The surface this antibody fragment covers on the bacterial regulatory protein RecX is a patch of helices and adjoining loops, where lysines and arginines lie among aromatic and small polar side chains. The structures here are models, and every outcome rests on a computed assessment of the interface rather than a measured affinity.

The target sequence is: MREIKAKIDNPLSELISDDIFDLLDSHGLIDDKAVRDYQIRKKFKQLRSGKLSAGDAIDAIRAEYPYLQFDTIRKIVYQISK

The starting heavy and light variable domains are: VH: EVQLLESGGDLIQPGGSLRLSCAASGVTIRDYYMSWVRQAPGKGLEWVSIIYLSGDTDYADSVKGRFTISRDNSKNTLYLQMHSLRAEDTAVYYCARGKISVTMDVWGKGTTVTVSS VL: DIVMTQSPSFLSASVGDRVTITCRASQGISDDLAWYQQKPGKAPKLLIQAFDFLQSGVPSRFSGSGSGTEFTLTISSLQPEDFATYYCQQDDSPPFTFGQGTKVEIK

Here is the predicted structure of the unmutated complex.
Amino acid sequence: MREIKAKIDNPLSELISDDIFDLLDSHGLIDDKAVRDYQIRKKFKQLRSGKLSAGDAIDAIRAEYPYLQFDTIRKIVYQISK
Amino acid sequence: EVQLLESGGDLIQPGGSLRLSCAASGVTIRDYYMSWVRQAPGKGLEWVSIIYLSGDTDYADSVKGRFTISRDNSKNTLYLQMHSLRAEDTAVYYCARGKISVTMDVWGKGTTVTVSS
Amino acid sequence: DIVMTQSPSFLSASVGDRVTITCRASQGISDDLAWYQQKPGKAPKLLIQAFDFLQSGVPSRFSGSGSGTEFTLTISSLQPEDFATYYCQQDDSPPFTFGQGTKVEIK
Repeated sequence: MREIKAKIDNPLSELISDDIFDLLDSHGLIDDKAVRDYQIRKKFKQLRSGKLSAGDAIDAIRAEYPYLQFDTIRKIVYQISK
Repeated sequence: EVQLLESGGDLIQPGGSLRLSCAASGVTIRDYYMSWVRQAPGKGLEWVSIIYLSGDTDYADSVKGRFTISRDNSKNTLYLQMHSLRAEDTAVYYCARGKISVTMDVWGKGTTVTVSS
Repeated sequence: DIVMTQSPSFLSASVGDRVTITCRASQGISDDLAWYQQKPGKAPKLLIQAFDFLQSGVPSRFSGSGSGTEFTLTISSLQPEDFATYYCQQDDSPPFTFGQGTKVEIK
């Protein structure tokens, strides 16, 4: 399996530059839970586009977030409208 | 605001071909699930086809081999190419977007295809 | 193909009534059930996805429940504007089939 770099410290690299992320983070303006939830929704959308069922996509996400319950991830992905 | 506008519906004879278009605004269609759904006069909804984010596609059995879904990102437009049309393809055809899943949270107003001798 | 069967096909009720529409899948679809409302001459409108997640702008009198193969849409107090046809759809696997619809008339 090819190494996926999640290793950039900027988990929002599709939205803002690394410099902007570092600036916001240094001022305590980054909500870690919101960032995690954004990444979970992005992964869910990608996995469903790969034709996984919703259940299988949530199970695949749980491999990356083993401390989250199935229903927790389900709520995260379906409650994206605010 | 997201809007979808279908066009290209027409009266056509059996065996004919037609291409439907769905022009999108307020959304970049490459980033979403895009589907076609049809509704025959006085009947229920029938899912027709989807194009996934990857560009992969799926079709209802009733249209497989005859219809092709595609998109043109430079025009932000979804297409449904229909061949070998039959009377039972007569319907209003809706274009629809799925934001997070294949469920369709934005719909166009529909375009009418009538297949009649 | 997963066959989605709605019951009843037609329903007549009074304003203020509690209305329940049932959708049954021919095989398990987990939580992958959506409900749509369609008024005459209009495109469908998504009400609920993942069986119980209400879409923004949808009145709270609408709710969904169920799991596996049996799902329900409930309107807790029917209003005149709820006159419409309601469709379920499974989004578990393609083809993403719809139920045949339930027409609700208000008396």

Residues are numbered sequentially along each chain, not by an antibody convention. Each variant is compared with the template, the best design so far. The first template is the starting design, which has no reliably modelled position on the target.

Binding by the variant with glutamate in place of light Phe53, in CDR-L2, is predicted to trail that of the template. An aromatic ring gives way to a negative charge, but neither design docks convincingly, so contacts cannot explain the loss.

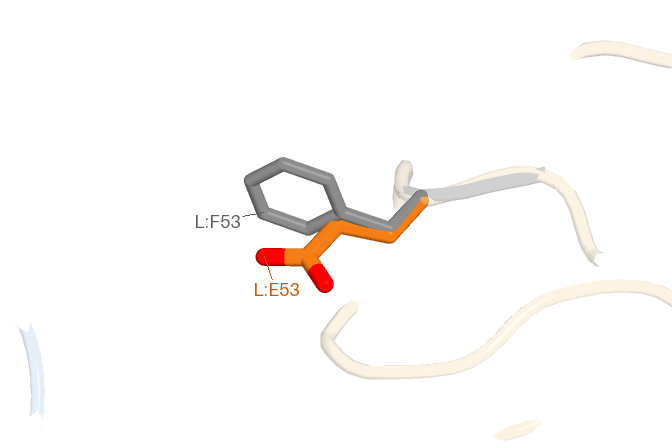
Glutamate in place of light Phe53, with the old binder laid onto the new pose and no target residue near enough to draw (in close-ups the old side chain is gray, the new one orange and target residues blue). Throughout, dashed lines are the polar contacts of just the one model drawn; only those that persist from model to model count as bonds in the text.

With lysine in place of light Phe53, predicted affinity falls. The pose is again uncertain. Since both charges fare poorly, this position may prefer a nonpolar side chain.

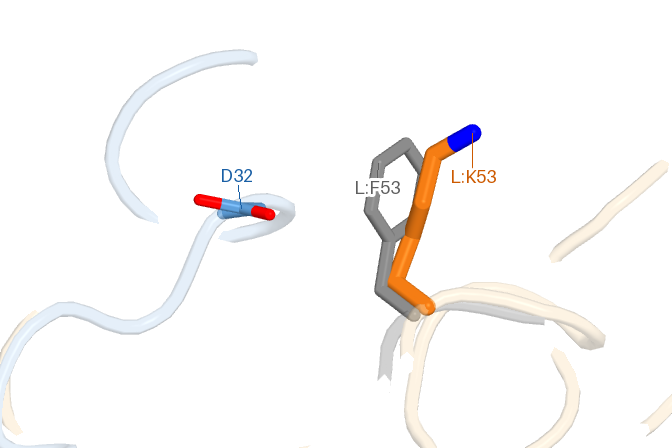
Lysine in place of light Phe53, with target Asp32 and the old binder laid onto the new pose.

The variant with asparagine in place of heavy Ser54, in CDR-H2, is expected to associate about as readily as the template. Both residues are small and polar, and there is still no dependable pose to interpret.

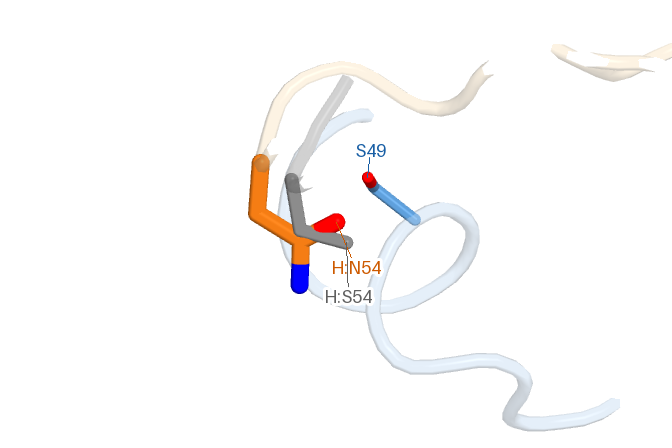
Asparagine in place of heavy Ser54, with target Ser49.

With tyrosine in place of heavy Lys99, in CDR-H3, the binder's modelled hold is stronger. A credible pose emerges, with the ring against target Lys45, Ile80 and Lys82. Removing a positive charge near lysines may help, though the lack of a reliable earlier pose leaves the cause open. This variant becomes the template.

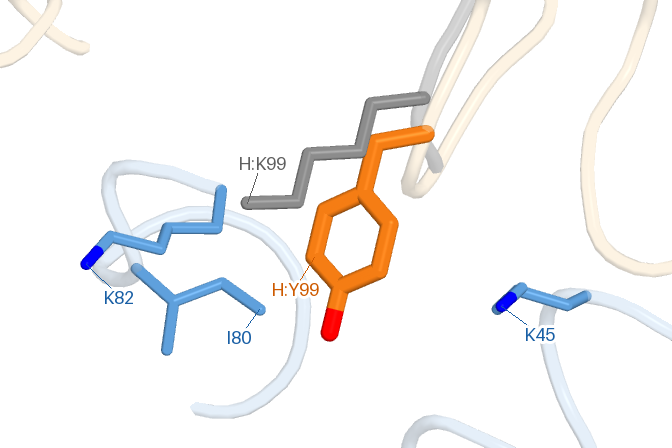
Tyrosine in place of heavy Lys99, with target Lys45, Ile80 and Lys82.

Binding by the variant with proline in place of heavy Val102 is predicted to surpass that of the template. Either residue only grazes target Arg48, so contacts do not account for the gain. Proline restricts the backbone and may steady CDR-H3. The edit is carried forward.

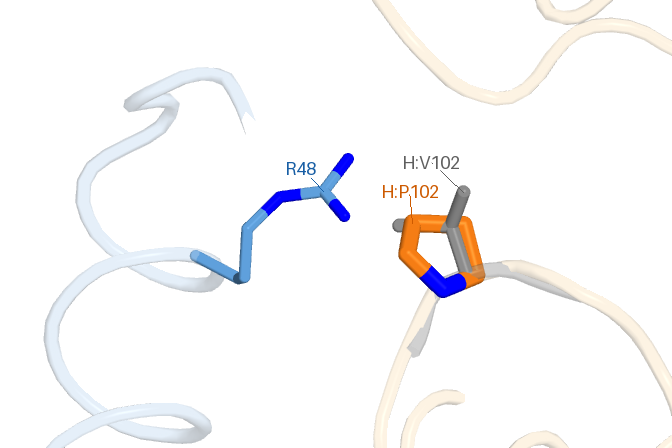
Proline in place of heavy Val102, with target Arg48.

With methionine in place of light Gln49, a framework residue, predicted affinity stays about where it was. Both side chains lie against target Tyr78, suggesting that reach matters more here than polarity. The template keeps glutamine.

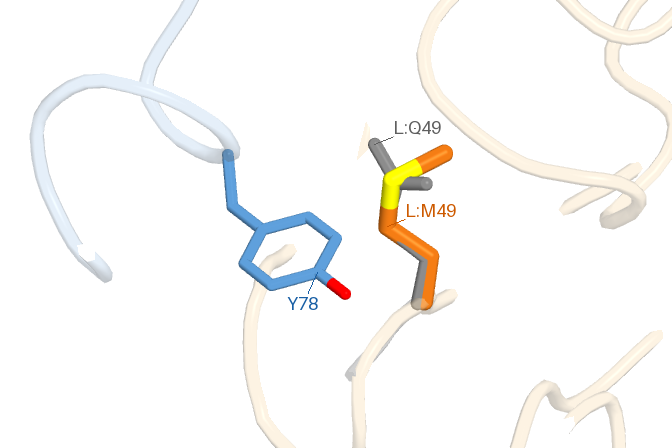
Methionine in place of light Gln49, with target Tyr78.

The variant with phenylalanine in place of heavy Tyr33, in CDR-H1, is expected to associate more readily than the template. Tyrosine hydrogen-bonds to the backbone of target Lys45 and Ser49 and rests against Arg48 and Ser49. Phenylalanine gives up those bonds but sits against all three residues. Heavy Leu53 also gains contact with target Ser49, while heavy Tyr99 loosens from target Lys45. Dropping the hydroxyl perhaps allows a closer fit that outweighs the lost bonds. The edit joins the template.

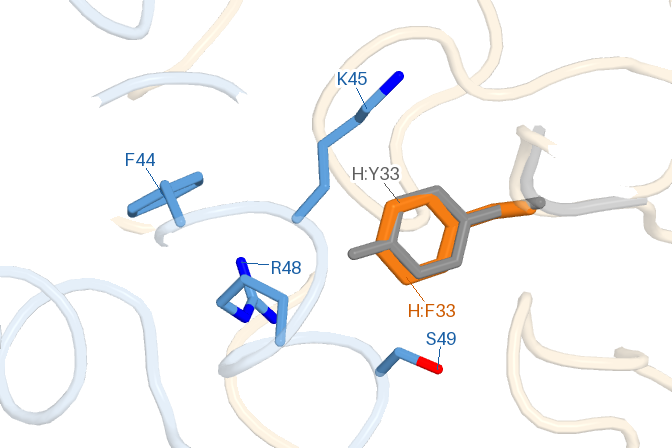
Phenylalanine in place of heavy Tyr33, with target Phe44, Lys45, Arg48 and Ser49.

With tryptophan in place of light Phe51, in CDR-L2, the modelled hold is essentially unchanged. Phenylalanine leans on target Arg74, whereas the larger ring merely brushes it. Extra bulk seems to buy nothing, and phenylalanine stays.

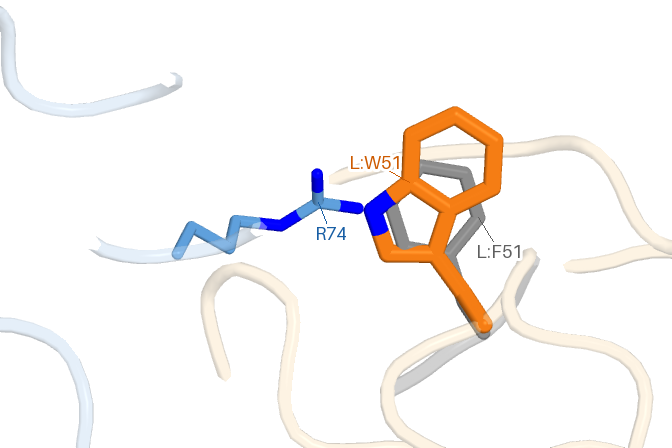
Tryptophan in place of light Phe51, with target Arg74.

Binding by the variant with aspartate in place of heavy Ser54 is predicted to resemble that of the template. A backbone hydrogen bond to target Ser49 fades to a glancing contact, and heavy Asp56 leaves target Lys51. As with asparagine, the position appears tolerant, and serine is retained.

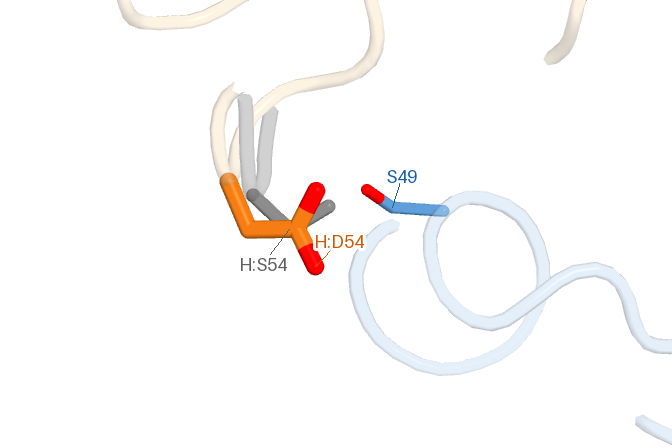
Aspartate in place of heavy Ser54, with target Ser49.

With tyrosine in place of light Asp91, in CDR-L3, predicted affinity falls. Aspartate engages target Arg48 through a salt bridge and a backbone hydrogen bond, while tyrosine only skims Arg48 and Tyr78. Light Asp32 picks up a salt bridge to that arginine, but heavy Phe33, heavy Asp56 and light Phe51 lose contact with target Lys45, Lys51 and Arg74, respectively. A compact acid at this spot probably helps seat both chains.

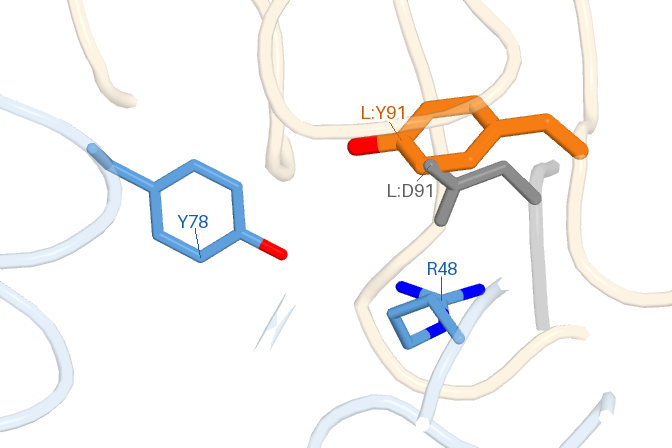
Tyrosine in place of light Asp91, with target Arg48 and Tyr78.

The variant with glutamate in place of light Asp31, in CDR-L1, is expected to associate about as readily as the template. Either acid lies against target Arg74 and forms a salt bridge with it, the flexible arginine presumably accommodating the extra length. Aspartate remains.

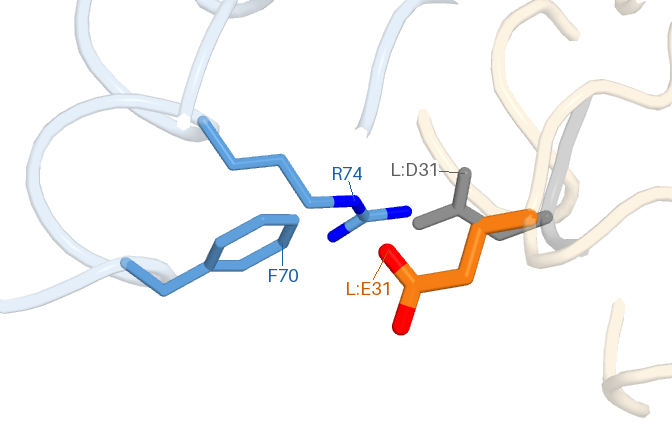
Glutamate in place of light Asp31, with target Phe70 and Arg74.

With lysine in place of heavy Tyr99, restoring the starting residue, the modelled hold is about the same. By now tyrosine has only a faint contact with target Lys45, and lysine instead hydrogen-bonds to the backbone of target Ser81. Tyrosine's earlier advantage thus seems to depend on context, fading once heavy Pro102 and Phe33 are present. The template keeps tyrosine.

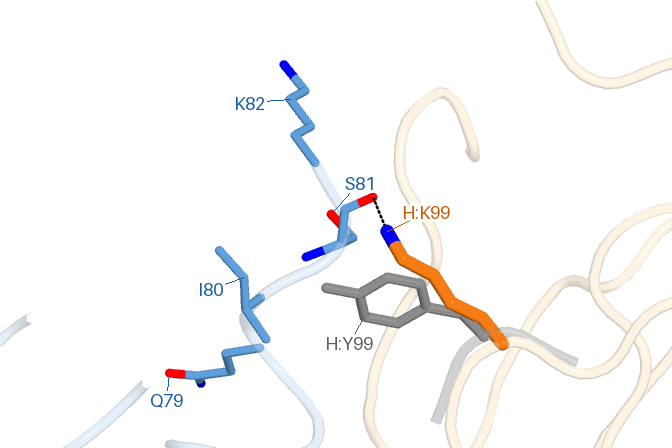
Lysine in place of heavy Tyr99, with target Gln79, Ile80, Ser81 and Lys82.

Binding by the variant with asparagine in place of light Asp92 is predicted to resemble that of the template. Both residues sit at the fringe of target Arg48 and Ser53, and heavy Ser54 gains a hydrogen bond to target Ser49. Unlike light Asp91, this aspartate forms no salt bridge, which may be why its charge is dispensable. The edit is not kept.

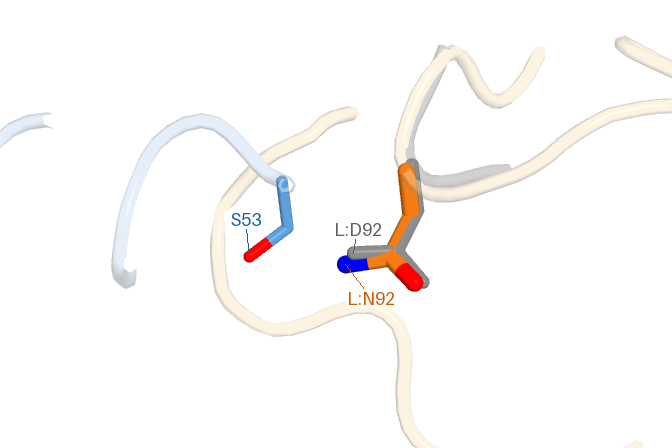
Asparagine in place of light Asp92, with target Ser53.

With asparagine in place of heavy Asp31, in CDR-H1, predicted affinity holds roughly level. The backbone hydrogen bond to target Lys45 survives, and such a bond need not depend on side-chain charge. The template is unchanged.

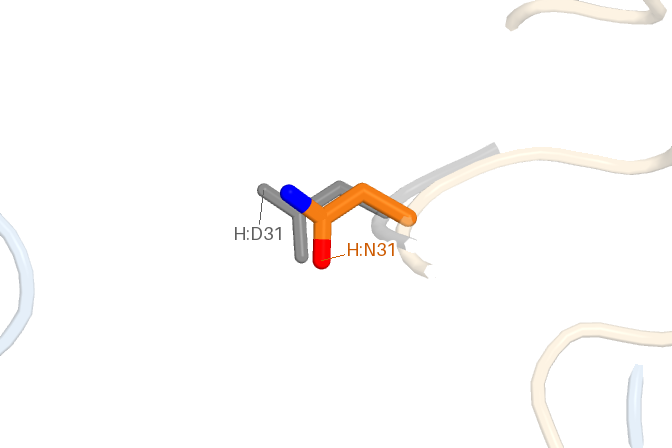
Asparagine in place of heavy Asp31, with no target residue near enough to draw.

The variant with glutamine in place of heavy Tyr52, in CDR-H2, is expected to associate less readily than the template. Tyrosine spans target Ser49 and Lys51. Glutamine keeps only Ser49, and heavy Asp56 also loses Lys51. A broad ring likely supports the lysine's hydrocarbon stem in a way that a flexible amide cannot.

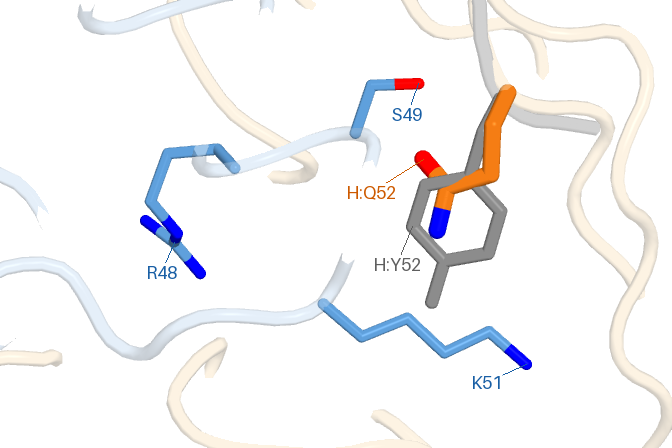
Glutamine in place of heavy Tyr52, with target Arg48, Ser49 and Lys51.

With lysine in place of light Phe53, now tested in a template with a credible pose, the modelled hold is weaker. Phenylalanine nestles against target Arg74, Lys75 and Tyr78. The lysine variant docks differently, forming a salt bridge with target Asp56. Charge repulsion could contribute, but glutamate also fared poorly, so loss of the ring is the likelier shared cause.

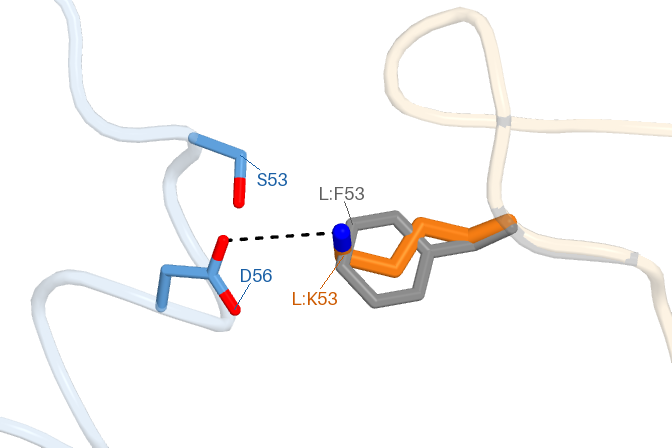
Lysine in place of light Phe53, with target Ser53 and Asp56 and the old binder laid onto the new pose.

Binding by the variant with isoleucine in place of heavy Tyr52 is predicted to trail the template's by a wide margin. Isoleucine touches target Ser49 but misses Lys51. Heavy Leu53 and Ser54 lose their backbone hydrogen bonds to target Ser49, and the leucine no longer rests against it. Hydrophobicity alone appears insufficient, and the branched side chain may unsettle the loop more than glutamine does.

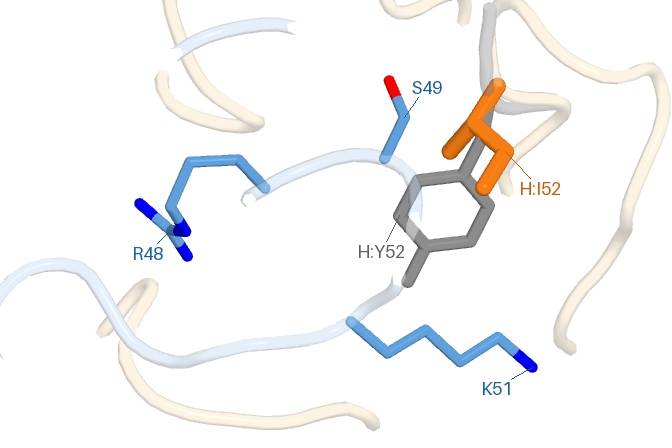
Isoleucine in place of heavy Tyr52, with target Arg48, Ser49 and Lys51.

The best design overall carries heavy Phe33, Tyr99 and Pro102 with the original light chain. It is predicted to bind far better than the start, though confidence in its interface is only moderate.

Its sequences are: VH: EVQLLESGGDLIQPGGSLRLSCAASGVTIRDYFMSWVRQAPGKGLEWVSIIYLSGDTDYADSVKGRFTISRDNSKNTLYLQMHSLRAEDTAVYYCARGYISPTMDVWGKGTTVTVSS VL: DIVMTQSPSFLSASVGDRVTITCRASQGISDDLAWYQQKPGKAPKLLIQAFDFLQSGVPSRFSGSGSGTEFTLTISSLQPEDFATYYCQQDDSPPFTFGQGTKVEIK

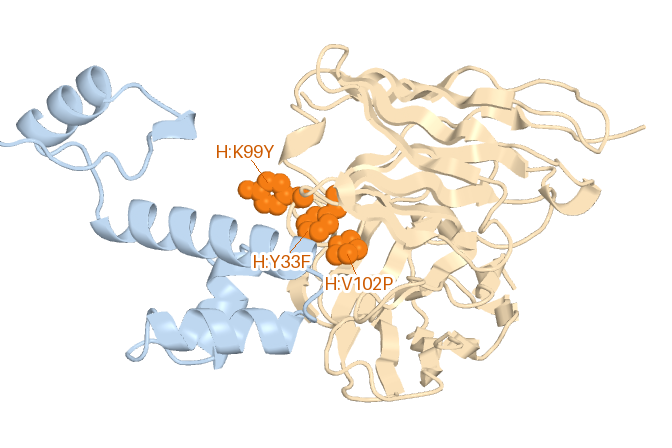
The whole final complex, with the target pale blue, the binder pale orange and side chains that differ from the start as orange spheres.

Against this basic surface, the predictions favor aromatic rings along lysine and arginine side chains, together with well-placed acids. On the heavy chain, that means tyrosine at 52 across target Ser49 and Lys51, phenylalanine at 33 against target Lys45, Arg48 and Ser49, and proline at 102, perhaps for loop shape. On the light chain, it means phenylalanine at 53 against target Arg74, Lys75 and Tyr78, and aspartate at 91 paired with target Arg48. Either acid serves at light 31, facing target Arg74.

The model also places heavy Ile100 against target Arg41, Phe44, Lys45 and Tyr78, and pairs heavy Asp58 with target Lys51 and light Asp52 with target Arg74, though no variant tests these. Heavy 31 and 54 and light 49, 51 and 92 tolerate the edits tried, as does heavy 99 in the final setting. The predictions argue against a charge at light 53, a bulky neutral ring at light 91, and giving up the aromatic side chain at heavy 52, above all for isoleucine.